The starting design was a 121-residue nanobody modelled against the bacterial toxin RelE, with its CDR loops and one framework face resting on the target's helices and a neighbouring strand.

Target sequence: MSSAPTDPYELRITPEGLRHLNRLPAKIRYAALATLHGPIRENPHRLGKALVGELAGLFSARRGDYRIIYSIDDTAKIVIVHRIQHRASVYRRR

Starting nanobody: EVQLVESGGRLVRTGGSLRLSCAASGFVSRILHIGWFRQAPGKEREVVAAIDAVSGSLWHADFVKGRFTISRDNAKNTVYLQMNSLKPEDTAVYYCAAEAEGDPGYAKVYWGQGTQVTVSS

Structure prediction before any mutation:
């Protein structure tokens, strides 16, 4: 039994994030889920890079051909997943 | 009430076989994904195999390909992990997890309590 504050973050996924997951190729989808349920859930600050400008307050974690855009509530220990997309450099024009 | 209950974990010898079960109950919303994760001592939790519950597509991690098979029994609302050719490095707590639609605008991830699999030489 653990009472330590090292428990992983709770994951929540927005409707947009869910639509993105449903459209990803199977290999990429399950790789993204592994990243969410592993390193992001365990330490969302370590893997992701804070975004700026219009996306200030969000983080981006890049993994090969895809990225995960999420926000962090450190007080509630919640990670909200907003987008899971192929990298913009791969699909920036269509 | 939503429940995921794993069973079937035990001690087995190298080369042996084991079948894990995950009984899902209490879901009133659509399940989107369900699968098996594992966590060995000193390692991060990793996905082993998964089912896209909407499409029915199956997926297996490369490190278990050819040895483990995920399946489901729609009549019993149960997901299985058949584990063959077990190795000591497969020793871990195995967790069932499900991603289901939650409150409007979100999905929620549910975890079982885990079942211990130990593979001895």
């Amino acid at each position: 039994m653990s009472s330590a504050p090292t428990d992983p973050y709770e994951l929540r996924i927005t409707p947009e994030g869910l639509r993105h997951l449903n459209r990803l190729p199977a290999k990429i989808r399950y790789a993204a889920l592994a990243t969410l349920h592993g390193p992001i859930r365990e330490n969302p600050h370590r893997l992701g890079k804070a975004l700026v400008g219009e996306l200030a307050g969000l983080f981006s974690a890049r993994r090969g051909d895809y990225r995960i855009i999420y926000s962090i509530d450190d007080t509630a220990k919640i990670v909200i997943v907003h987008r899971i997309q192929h990298r913009a450099s791969v699909y920036r024009r269509r | 009430e939503v429940q995921l209950v794993e069973s079937g974990g035990r001690l087995v010898r190298t080369g042996g076989s084991l079948r894990l079960s995950c009984a899902a109950s209490g879901f009133v919303s659509r399940i989107l994904h369900i699968g098996w994760f594992r966590q060995a001592p000193g390692k991060e939790r990793e996905v082993v195999a998964a089912i896209d519950a909407v499409s029915g597509s199956l997926w297996h991690a490369d490190f278990v390909k050819g040895r483990f098979t995920i399946s489901r029994d729609n009549a019993k609302n149960t997901v299985y992990l058949q584990m063959n050719s077990l190795k000591p490095e497969d020793t871990a707590v195995y967790y069932c997890a499900a991603e289901a639609e939650g409150d409007p605008g979100y999905a929620k991830v549910y975890w079982g309590q885990g079942t211990q699999v130990t593979v001895s030489s």

Numbering runs sequentially along each chain, not by an antibody scheme. Binder residues H33, A50 and W59 gathered around target Y30, while binder F37, V109 and W111 met target H37. In CDR3, A107 formed a backbone hydrogen bond with target I13. All structures and outcomes here were computed, so experiments might show something different.

## Candidate 1: A50E and W59L

Both substitutions replaced CDR2 residues that lay against target Y30. Predicted engagement of the target waned, and the start remained the running best. The variant could not be placed reliably. A charge beside Y30 or the loss of tryptophan's broad ring could have been responsible.

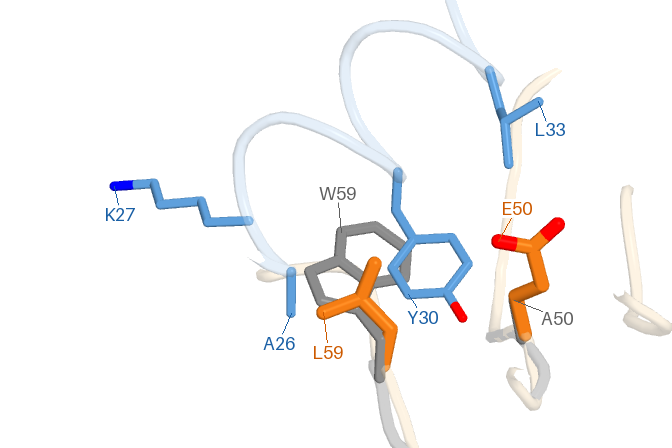
W59L and A50E laid onto the earlier pose, with old side chains gray, new ones orange and target A26, K27, Y30 and L33 blue. Only one of the repeated predictions is pictured each time, with dashes for its possible hydrogen bonds; the discussion ignores those that don't recur across predictions.

## Candidate 2: Y106G

In CDR3, Y106 leaned on target T14 and I80. With glycine there, predicted binding went up sharply, and this became the running best. G106 only grazed the target, but binder A107 gained packing against target I13, as did binder F37 against target L33. Removing the ring may have let the loop settle closer.

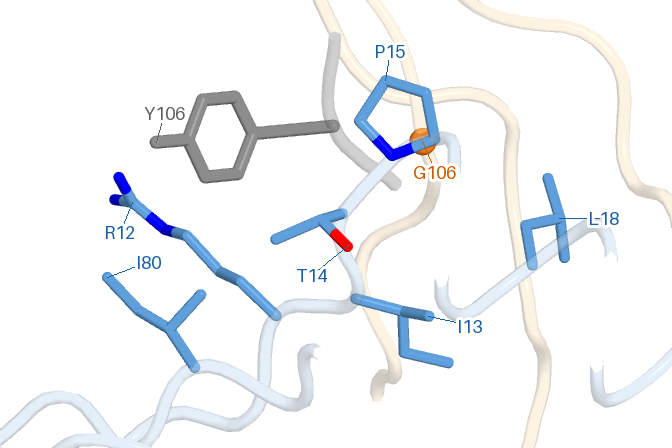
Y106G beside target I13, T14, P15, L18 and I80.

## Candidate 3: A50I and E99S

In the running best, A50 touched target Y30, and CDR3's E99 formed a salt bridge with target R29. Computed binding came out far weaker with these substitutions. I50 still met Y30, but S99 had no lasting partner, and binder H33 lost its packing against R29. Either the missing bridge or the added bulk might explain the drop.

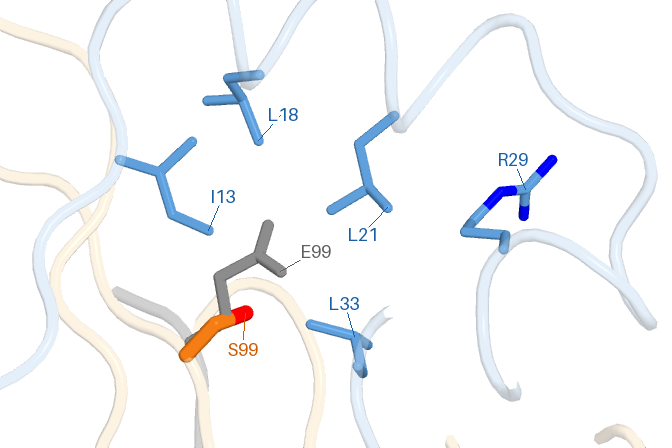
E99S near target I13, L18, L21, R29 and L33.

## Candidate 4: K108I and V109L

In CDR3, K108 paired with target E10 but sat near the positive R12. V109 shared a backbone hydrogen bond with target L11 and contacted L11, I13 and H37. The variant was predicted to engage the target more strongly and became the running best.

L109 kept valine's contacts and also reached target L36, I108 merely skimmed the strand, and binder A97 gained contact with H37. Leucine may have filled this largely hydrophobic patch better, though neither substitution was tested alone.

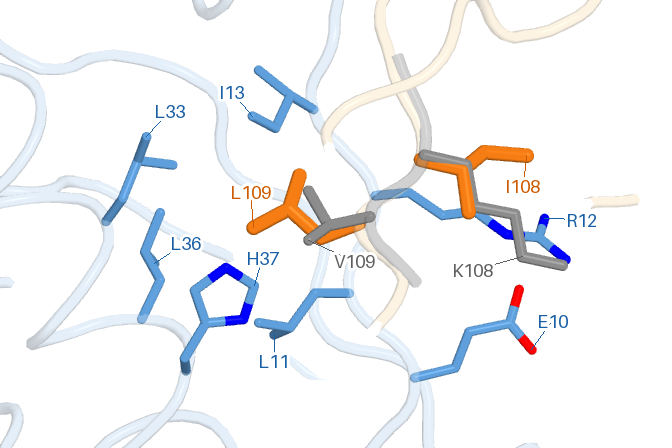
V109L and K108I with target E10, L11, R12, I13, L36 and H37.

## Candidate 5: G106Y

G106, which brushed target I13, T14, P15 and L18, went back to tyrosine. Against the running best, this lowered predicted affinity. The ring lay against I13, T14 and P15, but binder A107 lost its packing with I13. A larger side chain apparently gained contacts at its neighbour's expense.

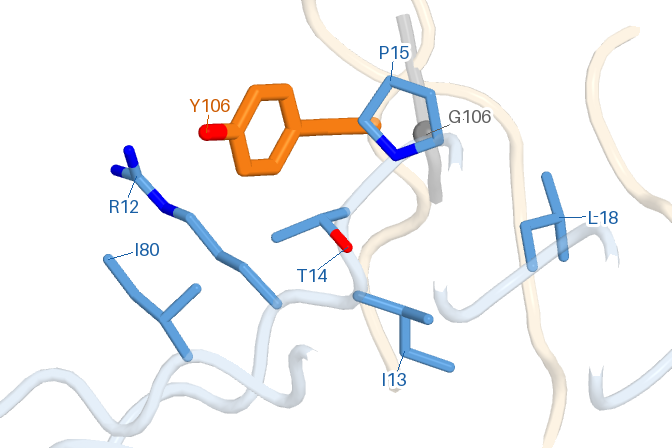
G106Y beside target I13, T14, P15 and L18.

## Candidate 6: G105R and L109R

CDR3's G105 lightly touched target I13 and P15, while L109 sat among target L11, I13, L36 and H37. With two arginines, modelled engagement fell steeply. No dependable pose emerged, but a charge would plausibly be costly in the patch that leucine had occupied.

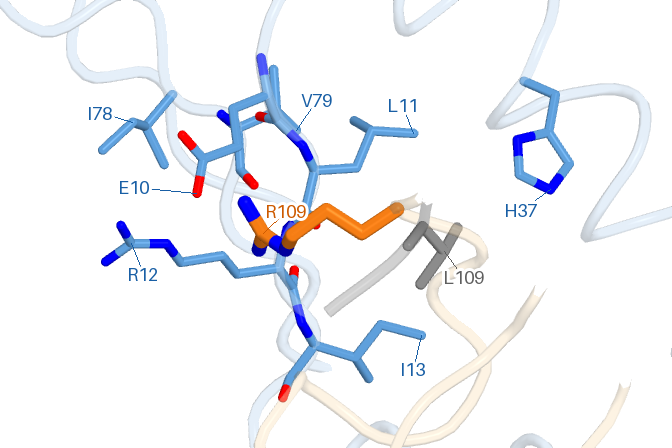
L109R laid onto the earlier pose, near target L11, R12, I13 and H37.

## Candidate 7: G106F and A107F

G106 skirted the target around T14, and A107 nestled against target I13 and L18. When both became phenylalanine, predicted binding went down sharply. The binder's position was uncertain. Two rings may have been too much for a stretch whose backbone ran so close to the target.

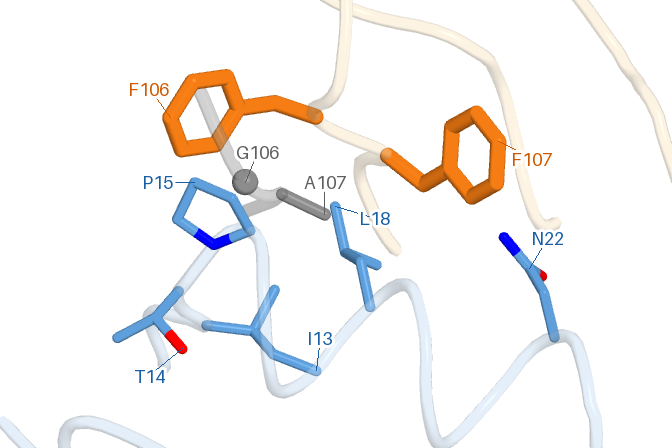
A107F and G106F with target I13, T14, P15, L18 and N22.

## Candidate 8: A107L and Y110F

A107 held its backbone bond to target I13, whereas Y110, at the end of CDR3, hardly reached target H37. Computed binding came out far weaker than for the running best, with no trustworthy pose. Crowding at position 107 is a reasonable guess, although Y110F may have contributed.

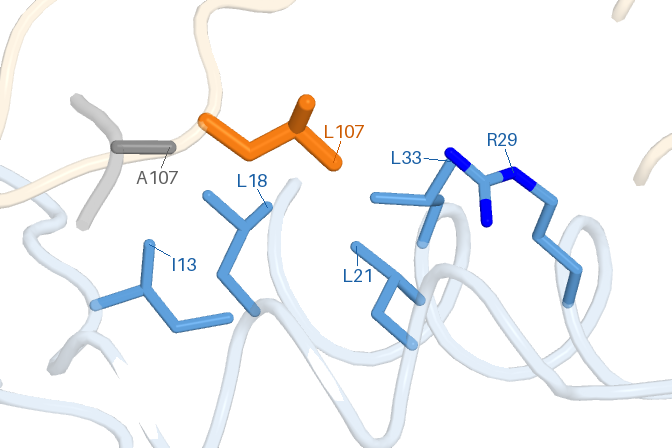
A107L among target I13, L18, L21, R29 and L33.

## Candidate 9: G105F and A107Y

Aromatic rings replaced G105, near target I13 and P15, and A107, against target I13 and L18. This variant was predicted to engage the target far less strongly than the running best. Its placement was unresolved, but the result again suggested little spare room along this part of CDR3.

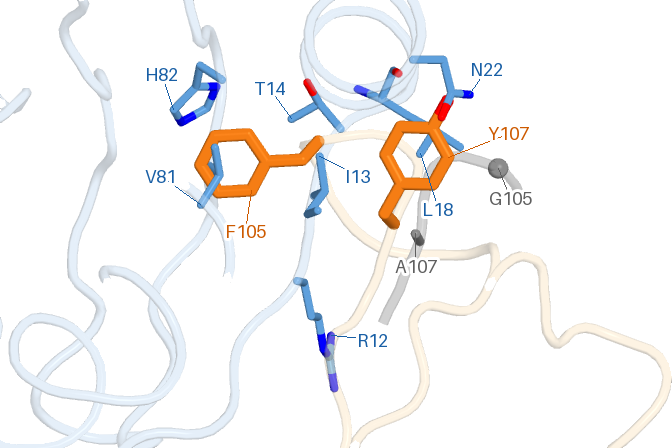
A107Y and G105F laid onto the earlier pose, near target R12, I13, T14 and L18.

## Candidate 10: A107L and I108W

A107 was hydrogen-bonded to target I13, and I108 made glancing contact with target E10, L11 and R12. Relative to the running best, the pair greatly lowered expected affinity. L107 lost the backbone bond, both new residues made only faint contacts, and binder F37, R45 and A97 lost their packing against target H37. The extra bulk seems to have shifted the wider interface.

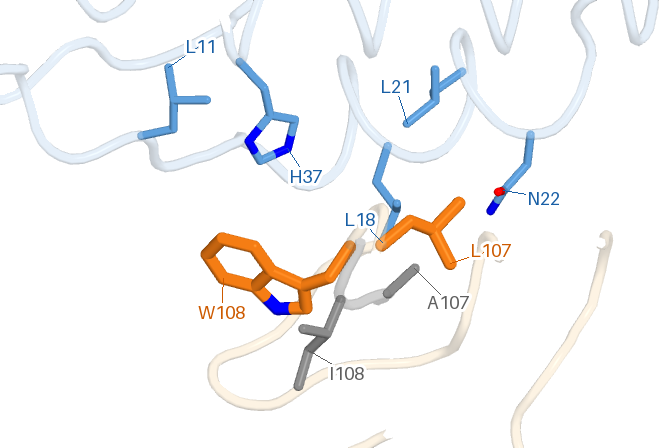
A107L and I108W, with the old binder laid onto the new pose, near target L11, L18, L21 and H37.

## Candidate 11: P104D

P104 in CDR3 had no consistent target partner. With aspartate there, predicted engagement stayed about the same, and the substitution was not kept. D104 did rest against target P15, but that contact brought no evident benefit.

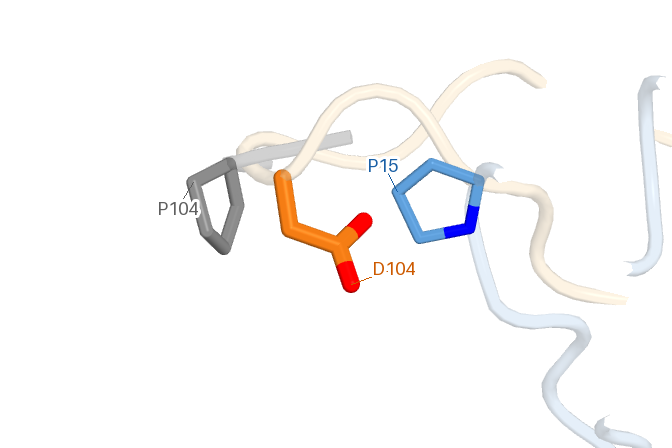
P104D beside target P15.

## Candidate 12: G106R

Arginine replaced the glycine that grazed target I13, T14, P15 and L18. Modelled binding went down steeply, and no clear pose remained. Together with the tyrosine results, this suggested that position 106 benefited from glycine's small size or backbone flexibility.

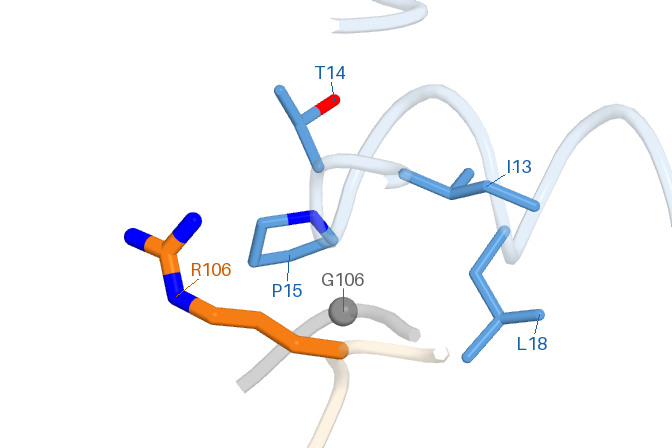
G106R with target I13, T14, P15 and L18.

## Candidate 13: L109R

This time L109, seated among target L11, I13, L36 and H37, was changed alone. Predicted binding came out far weaker than for the running best, and the variant could not be positioned with confidence. L109R therefore did not need G105R to cause a large loss, probably because it put a charge against hydrophobic side chains.

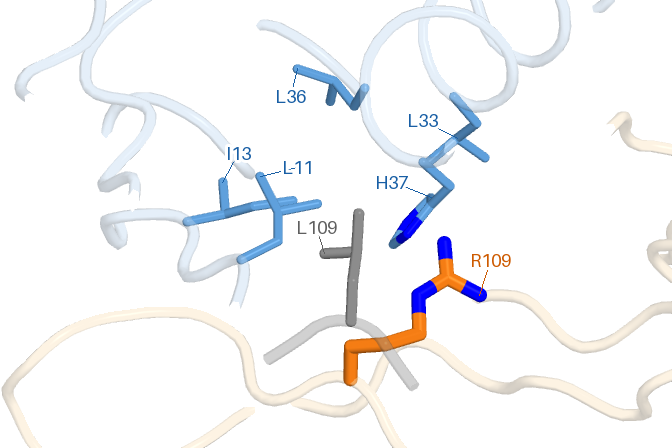
L109R among target L11, I13, L33, L36 and H37.

## Candidate 14: L58I and G102L

Neither L58 in CDR2 nor G102 in CDR3 touched the target consistently. The variant was computed to engage it far less strongly than the running best, without a reliable pose. The contacts do not explain this, though a change in loop shape is possible.

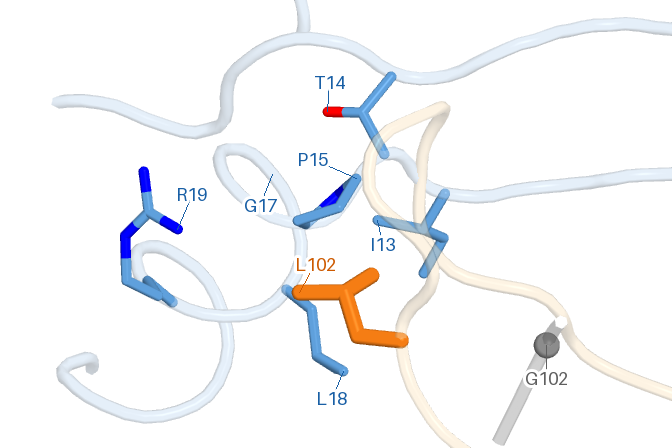
G102L laid onto the earlier pose, near target T14, P15, L18 and R19.

## Candidate 15: P104D and I108Y

P104 lacked a regular partner, and I108 just reached target E10, L11 and R12. Compared with the running best, the substitutions cut predicted affinity severely and left the pose uncertain. Since P104D alone had been about neutral, the tyrosine was the likelier cause, perhaps by crowding the target strand.

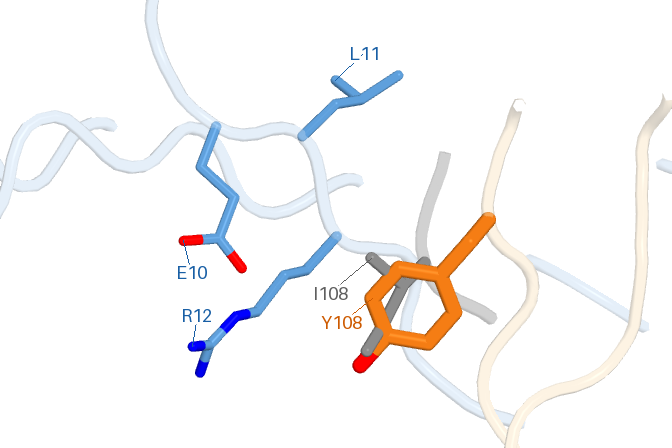
I108Y beside target E10, L11 and R12.

## Candidate 16: H33T

In the running best, CDR1's H33 made only light contact with target N22, R29 and Y30. With threonine, modelled engagement dropped steeply. No settled pose showed why, but threonine may be too short to take over histidine's role among these polar side chains.

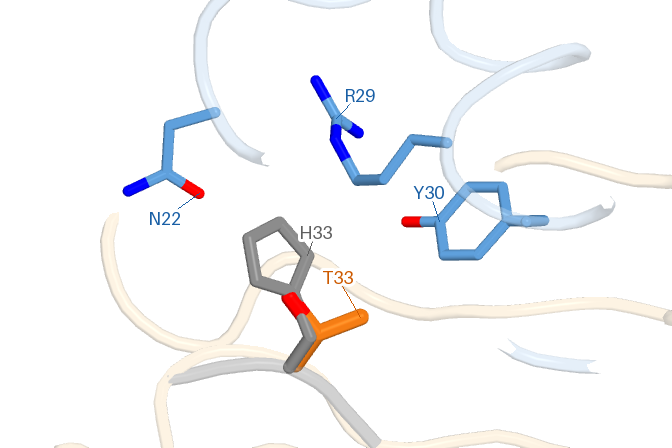
H33T laid onto the earlier pose, with target N22, R29 and Y30.

## Candidate 17: E99V and I108K

By now E99 rested against target L33, while I108 skimmed target E10, L11 and R12. With valine at 99 and the original lysine at 108, predicted binding went up, giving a new running best.

V99 kept the L33 contact, K108 restored the salt bridge to E10 despite nearby R12, and binder H33 gained a hydrogen bond to target N22. Valine plausibly suited a leucine neighbour better than glutamate did, but its effect cannot be separated from the lysine's.

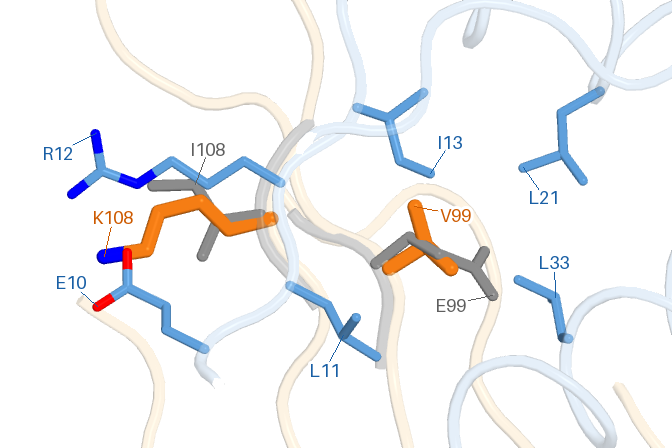
E99V and I108K with target E10, R12, I13, L21 and L33.

## Candidate 18: D52R

D52 in CDR2 had only marginal contact with target R29 and Y30. With arginine, computed binding came out about equal to the running best, so D52 stayed. R52 formed a hydrogen bond to the backbone of target N22 but brought positive charge near R29, and the two effects may have cancelled.

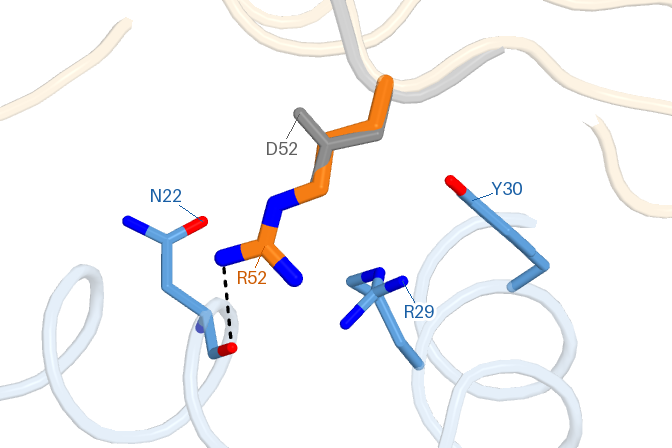
D52R near target N22, R29 and Y30.

## The best design and what RelE wants

Candidate 17 ranked highest, with predicted binding far better than the start's. It differed from the start by E99V, Y106G and V109L.

Final sequence: EVQLVESGGRLVRTGGSLRLSCAASGFVSRILHIGWFRQAPGKEREVVAAIDAVSGSLWHADFVKGRFTISRDNAKNTVYLQMNSLKPEDTAVYYCAAVAEGDPGGAKLYWGQGTQVTVSS

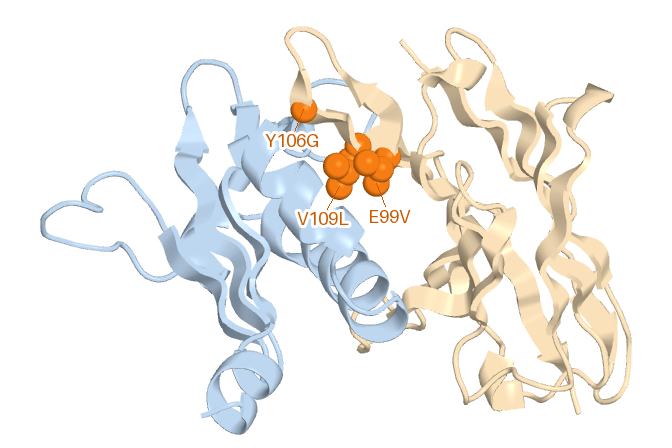
The final complex, with the target pale blue, the binder pale orange and side chains that differ from the start as orange spheres.

The predictions favored a CDR3 lying close along the target strand, with backbone hydrogen bonds from binder A107 to target I13 and from binder L109 to target L11. Glycine was the preferred residue among those tried at 106. The best combination also had hydrophobic leucine at 109, valine at 99 against target L33, and lysine at 108 opposite target E10, though each arrived as part of a pair. Elsewhere, histidine was strongly preferred to threonine at binder position 33. Small A50 and aromatic W59 covered target Y30, while the framework aromatics F37 and W111 met target L33 and H37, respectively.

The predictions argued against bulk at binder position 106 and arginine at 109. Every candidate that enlarged G105 or A107, or put an aromatic ring at 108, also fared far worse, although each carried a second substitution. Overall, they favored small residues where the loop approached RelE most closely and medium-sized hydrophobic ones facing its nonpolar patch.